Side-chain substitutions in a minibinder against a methyltransferase DNA binding domain protein

The target was the methylated-DNA-[protein]-cysteine S-methyltransferase DNA binding domain-containing protein from Gammaproteobacteria.

Target sequence, possibly one domain of the protein: MSDTSPNHLQTDARQRLYTALAGIPAGYVISYGQLAALAGFTRRARWAGQVLKHLPADTRLPWHRVVNAQGKISLPPGPAAERQKALLEAEGVMVSDSLRINLRQYAWIPPLSDG

Starting binder, 74 residues: MSIAEKLTAIMDMMDRKHIKLRKEYFRLMKAKAKAEKEGSARAAEIQAKLDEIQKKIRKLNRIFWKAFQLLQQQ

Backbone model:
Amino acid sequence: MSDTSPNHLQTDARQRLYTALAGIPAGYVISYGQLAALAGFTRRARWAGQVLKHLPADTRLPWHRVVNAQGKISLPPGPAAERQKALLEAEGVMVSDSLRINLRQYAWIPPLSDG
Amino acid sequence: MSIAEKLTAIMDMMDRKHIKLRKEYFRLMKAKAKAEKEGSARAAEIQAKLDEIQKKIRKLNRIFWKAFQLLQQQ
């Protein structure tokens, strides 16, 4: 299987998404589309979700801070969704029994900086 | 300790402080709701504490974000 290596453009794009993800502080959430936009990719929410699904289980990247545009954990009900809920709750983010998060309170918007 | 290691440590510290402030914010929101039911002047005192916590959180966000931007330059 000689052609399974990722090409450099796809690797660079994934790295930019990982870098953007690392910049999301504890106590906040961001949508897949907003995360992709921070990485320089507009209208690529589905791609961002696919990239995050490939993270190893022991990753240090804060994938748990990423939710859908409606503020919901997009994983189906089950152990993975409960794990994401628990990680968010450990950071003081309220997650409802329906797996929803109040975006007015918890959505992260990077501050503008003049220095 | 490298500059990158120092910047990462600042981000980690800001995250830990943020979590503590967020948890205190929730406790005070519950206390405010009770004071409002009682029609008590205590609700205004609690709101002032909530406002102070938000100011602290905004400061932490600025420090976290600046450290992150500097780290990207390393």

All structures and binding outcomes here were predicted rather than measured.

The first variant was I57W+K66Y, both in the binder's second helix. I57 grazed target Y28, while K66 had no steady partner on the target. The pair was predicted to bind far worse than the start and was dropped. It had no reliable placement from which to read new contacts. Tryptophan may have crowded Y28, but this variant could not separate the two substitutions.

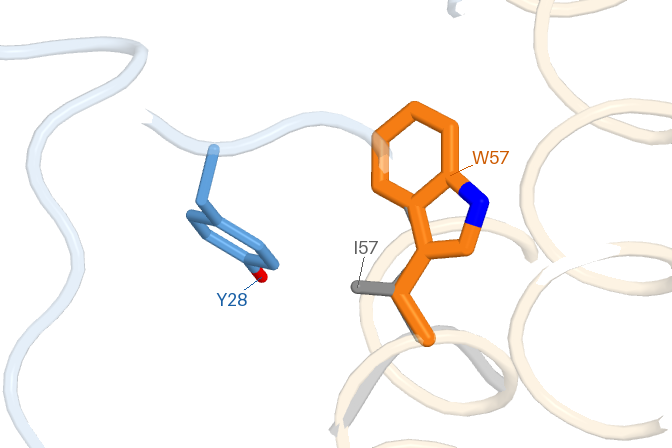
I57W near target Y28, overlaid on the earlier pose, with the old side chain gray, the new one orange and target residues blue. Here and below, any dashes link polar atoms that lie close in one sampled model; the text counts only contacts that most of the models share.

F68Y added a hydroxyl to a second-helix ring that lay against T19, A22 and G23 on a target helix. Computed binding went down relative to the start, and the pose became uncertain. Those small residues probably offer a close-fitting surface where a hydroxyl would lose its water without gaining a partner.

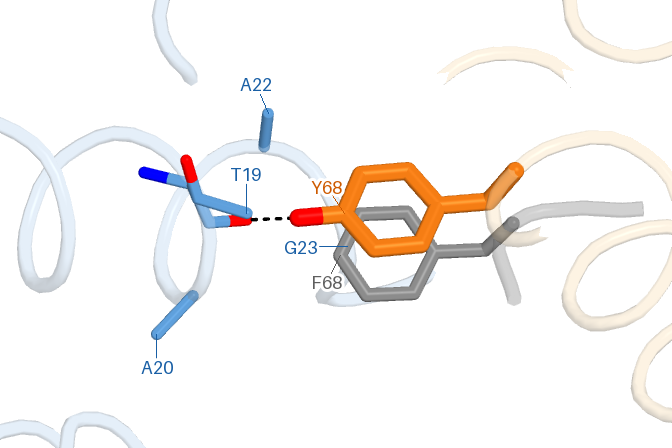
F68Y with target T19, A20, A22 and G23.

In the first helix, K23N shortened a lysine that only brushed target A90. This variant was predicted to bind far worse than the start, with no dependable pose. So light a contact does not explain the loss, though asparagine's lack of charge and poorer fit in helices could both matter.

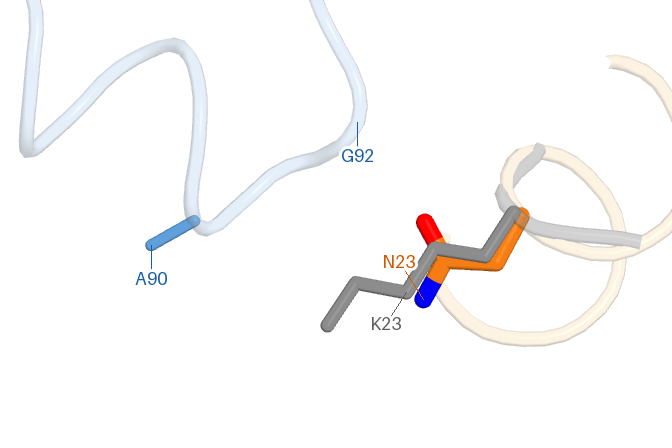
K23N on the earlier pose, beside target A90 and G92.

D15P replaced a first-helix aspartate that rested on target A26 and hydrogen bonded to its backbone. The substitution was computed to be unfavorable against the start, and its contacts could not be assigned. Proline cannot make that side-chain bond and tends to bend helices, either of which could account for the result.

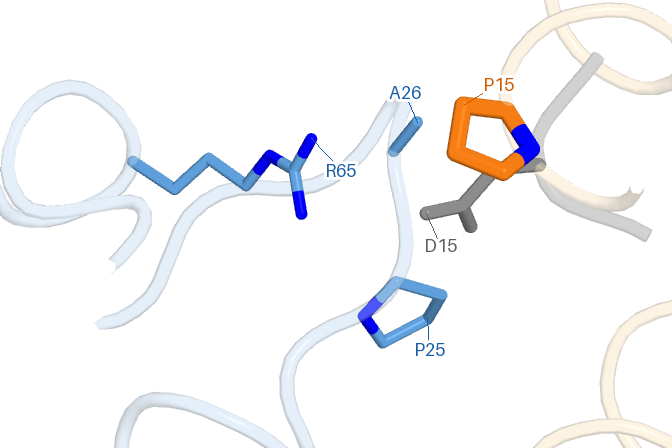
D15P on the earlier pose, with target P25, A26 and R65.

R22Q changed a first-helix arginine that hydrogen bonded to the backbone of target G27 and lay against target G92 and Y106. Computed binding fell far below that of the start, and no clear pose emerged. Glutamine can donate hydrogen bonds, but it is shorter and neutral, and probably could not span the same parts of the target.

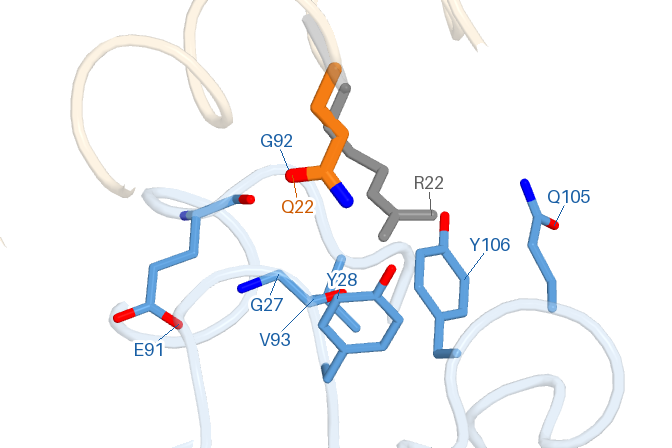
R22Q on the earlier pose, among target residues including G27, G92 and Y106.

F64A removed a second-helix ring that covered target G23, I24 and P25, where a helix runs into a loop. This was expected to hurt the starting design. The variant could not be placed with confidence, but a methyl group would presumably leave much of that nonpolar patch uncovered.

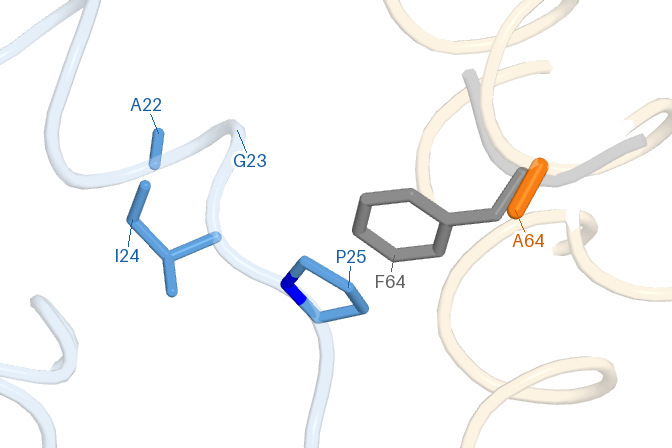
F64A on the earlier pose, facing target A22, G23, I24 and P25.

R22M+Q72M altered the arginine bonded to target G27, along with a second-helix glutamine at the edge of target T19. The pair was predicted to bind far worse than the start and gave no trustworthy interface. Methionine keeps much of arginine's hydrocarbon length but cannot donate a side-chain hydrogen bond. That suggests the charged tip matters, although Q72M may have contributed.

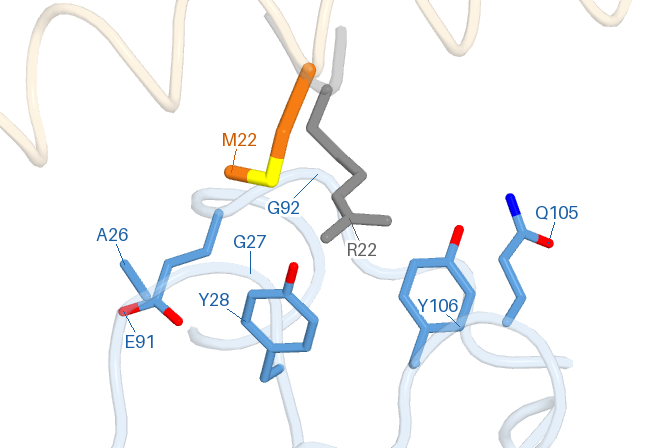
R22M on the earlier pose, with nearby target residues including G27, E91, G92 and Y106.

K66Y was then tested alone, replacing the lysine that had no lasting target contact. Computed binding went down from the start, and the placement was uncertain. The contacts offer no explanation. The loss was smaller than with I57W+K66Y, suggesting that the tryptophan had added a cost of its own.

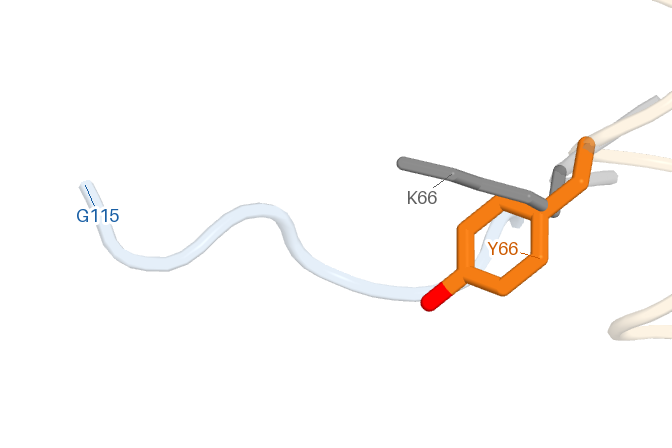
K66Y with target G115.

H18Y swapped a first-helix histidine that hydrogen bonded to the backbone of target A26 and leaned on target Y28. It was computed to be strongly unfavorable compared with the start, leaving no reliable pose. Tyrosine's longer, rigid side chain may have been unable to aim its hydroxyl at the same backbone while fitting beside Y28.

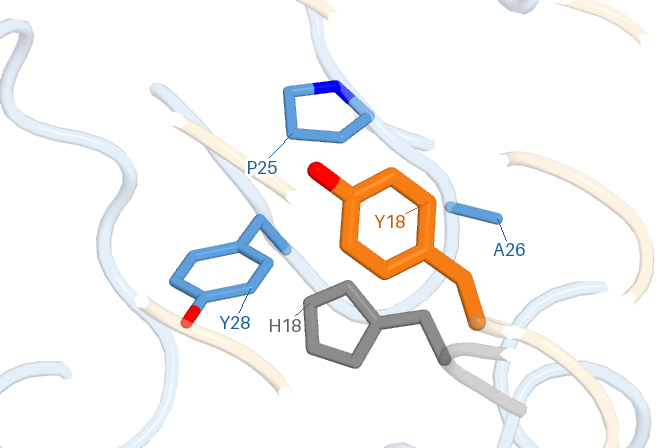
H18Y beside target P25, A26 and Y28.

D15V+W65F changed both helices. D15 bonded to the backbone of target A26, while W65 sat against target W108, P110 and P111. Computed binding dropped steeply from the start, and the new contacts were unresolved. Valine gives up the hydrogen bond and phenylalanine offers the prolines a smaller ring, so either could be responsible.

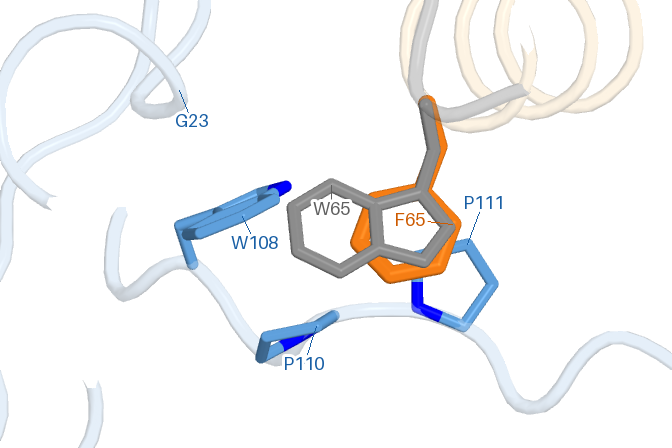
W65F on the earlier pose, with target G23, W108, P110 and P111.

I19N put a polar amide in place of a first-helix isoleucine nestled against target A26 and E91. The variant was predicted to bind far worse than the start and had no settled position. Isoleucine probably supplies a nonpolar fit between the alanine and the carbon portion of the glutamate, which asparagine would fill poorly.

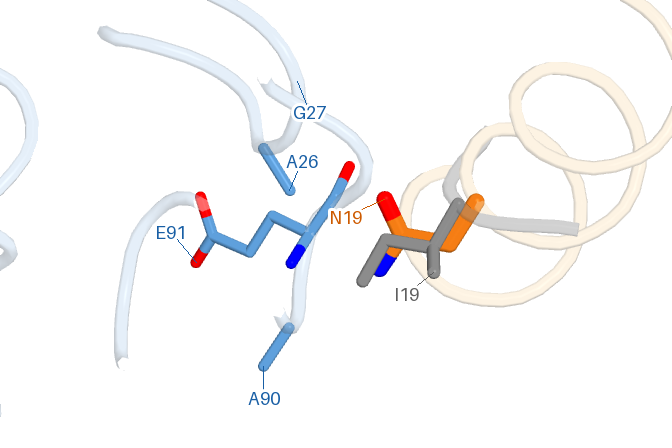
I19N on the earlier pose, near target A26, G27, A90 and E91.

R22V+K23N replaced two neighbors, the arginine reaching target G27, G92 and Y106 and the lysine skimming target A90. Together they were expected to hurt greatly, and no credible pose was found. K23N had already been costly alone, and valine, like glutamine and methionine, lacks arginine's reach and charge. The start remained the best design so far, with no substitution carried forward.

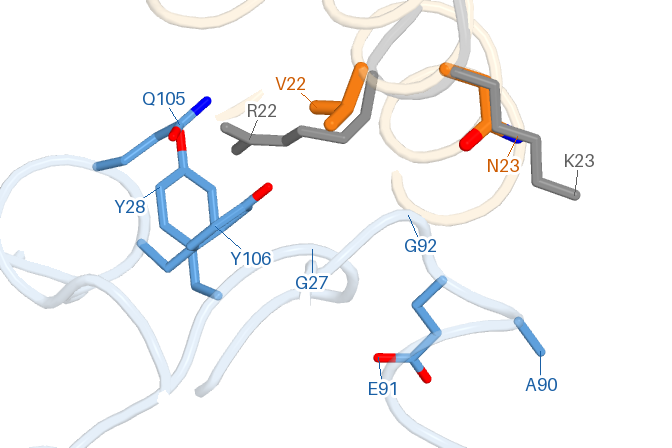
R22V+K23N on the earlier pose, with target residues including G27, A90, G92 and Y106.

H18R returned to the histidine that bonded to the backbone of target A26 and touched target Y28. It was predicted to bind far better than the start and became the best design so far. Arginine kept both interactions. Elsewhere, binder Q72 settled against target T19, and binder F64 lost contact with target I24. These small shifts do not readily explain so large a gain. A flexible chain with several hydrogen bond donors may meet the loop backbone at a better angle than either histidine or tyrosine.

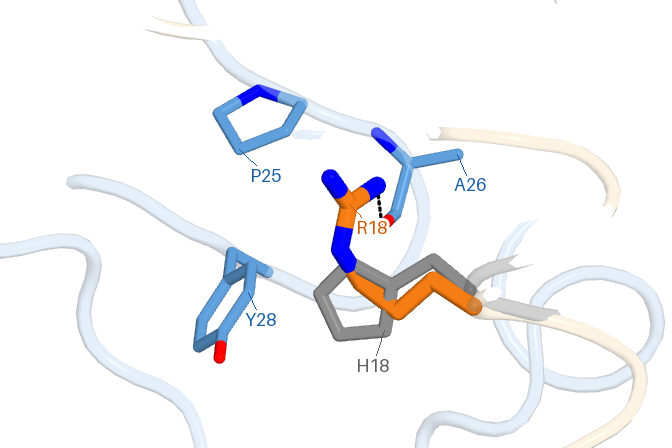
H18R beside target P25, A26 and Y28.

F26A+N61A was built on the H18R design. There, F26 in the first helix contacted target G92, M94 and Y106, while N61 in the second hydrogen bonded to target Y28 and touched both it and target W108. Computed binding went up, and both substitutions were kept.

Binder A26 had no steady contact, and binder A61 still sat against target Y28 and W108 without the hydrogen bond. Binder K23 gained a hydrogen bond to the backbone of target A90, binder Y25 met target Q105, and binder F64 regained target I24. The small, helix-favoring alanines may have let the binder seat more closely, though neither can be credited alone.

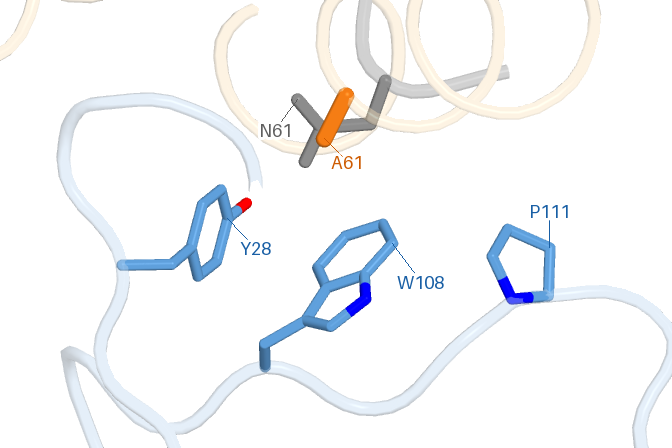
N61A with target Y28, W108 and P111.

I19N+F64L changed the isoleucine against target A26 and E91 and the ring over target G23, I24 and P25. This pair was computed to be far less favorable than the best design so far and was set aside, its pose uncertain. I19N had been damaging alone and could explain the loss, so the effect of leucine at binder position 64 remained unknown.

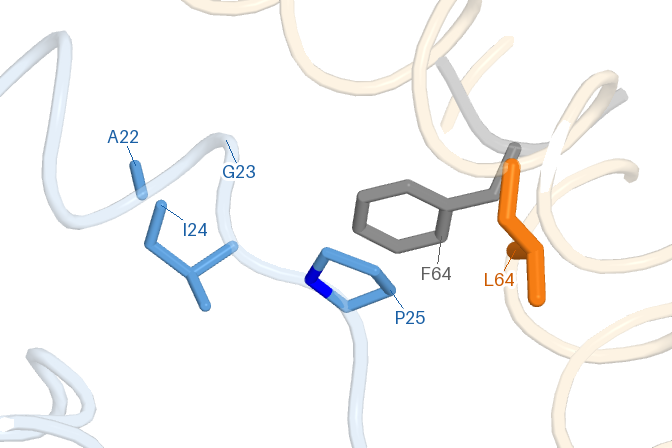
F64L on the earlier pose, facing target A22, G23, I24 and P25.

D15L+W65Y replaced the aspartate bonded to target A26 and the tryptophan that now touched target G23, W108, P110 and P111. Computed binding fell far below the best design so far, and neither substitution was kept. No interface could be modelled reliably. As with D15V+W65F, the likely costs were a lost hydrogen bond and a smaller aromatic face, in unknown proportions.

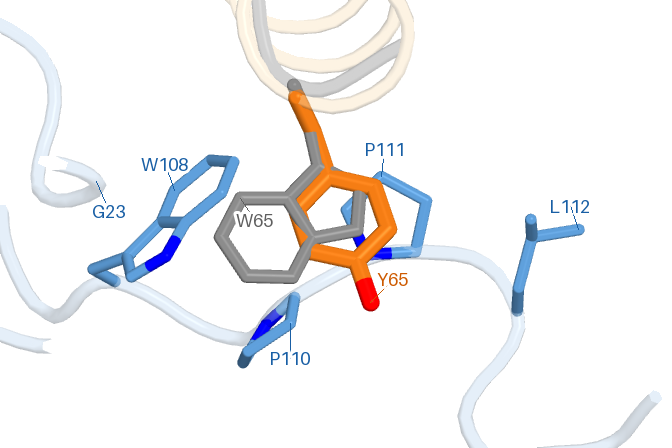
W65Y on the earlier pose, with target G23, W108, P110, P111 and L112.

Y25E exchanged a first-helix tyrosine resting on target Q105 for glutamate. The substitution was expected to help, and it joined H18R, F26A and N61A in the best design so far. E25 formed a hydrogen bond to Q105, while binder M29 gained contact with that same glutamine and binder R18 with target P25. A carboxylate is a good acceptor for a glutamine amide, so it probably suited this polar spot better than a ring did.

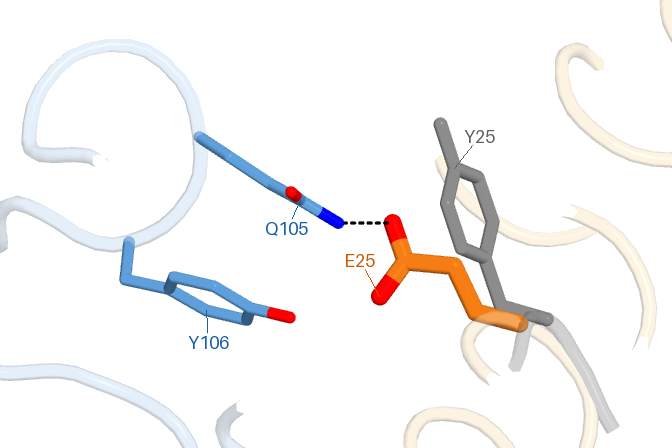
Y25E beside target Q105 and Y106.

A26Q+R58Q changed the binder's A26, which by now touched target M94, and a second-helix arginine in glancing contact with target Y28. Computed binding was essentially unchanged from the best design so far, and the pair was not adopted. Binder Q26 contacted target G92 and M94 and hydrogen bonded to the G92 backbone. Binder Q58 still only grazed Y28, and binder Q72 picked up target T19. The new bond may have merely repaid the cost of ordering and dehydrating a glutamine, or the two substitutions may have offset each other.

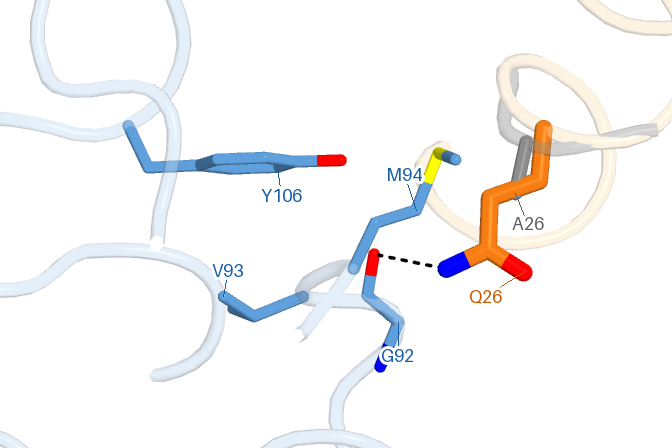
A26Q with target G92, V93, M94 and Y106.

The best design overall was H18R+Y25E+F26A+N61A. It was predicted to bind far better than the start, with a confidently modelled interface.

Final sequence: MSIAEKLTAIMDMMDRKRIKLRKEEARLMKAKAKAEKEGSARAAEIQAKLDEIQKKIRKLARIFWKAFQLLQQQ

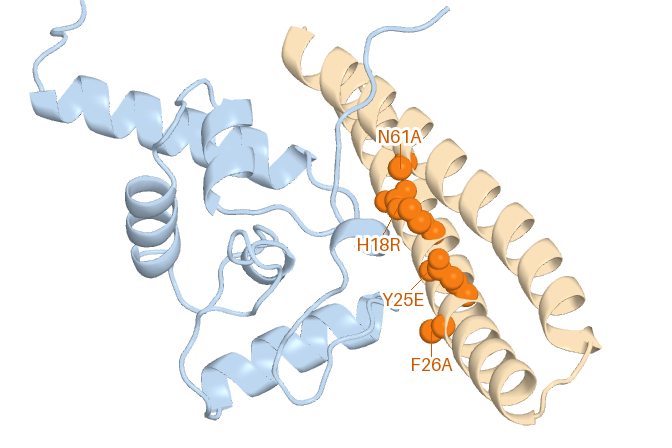
The whole final complex, with the target pale blue, the binder pale orange and the side chains that differ from the start as orange spheres.

For this target, the predictions favor a first helix that hydrogen bonds to exposed backbone. Binder D15 and R18 address target A26, binder R22 reaches target G27, and binder K23 reaches target A90. Long, positively charged side chains did best at binder positions 18, 22 and 23, with a nonpolar isoleucine among them at 19 and a glutamate at 25 to pair with target Q105.

On the second helix, they favor broad aromatic faces: binder F64 and F68 over the target stretch from T19 to P25, and binder W65 against target W108, P110 and P111, though W65 was only ever changed together with D15. Alanines at binder positions 26 and 61 were favorable as a pair, and position 26 also appeared to tolerate glutamine.

The predictions argue against shortening binder R22 or K23, putting asparagine at 19 or proline at 15, stripping the ring from 64, and placing tyrosine at 18 or 68. Positions with little or no contact also deserve care, since K66Y lowered computed binding without having any steady target contact to lose.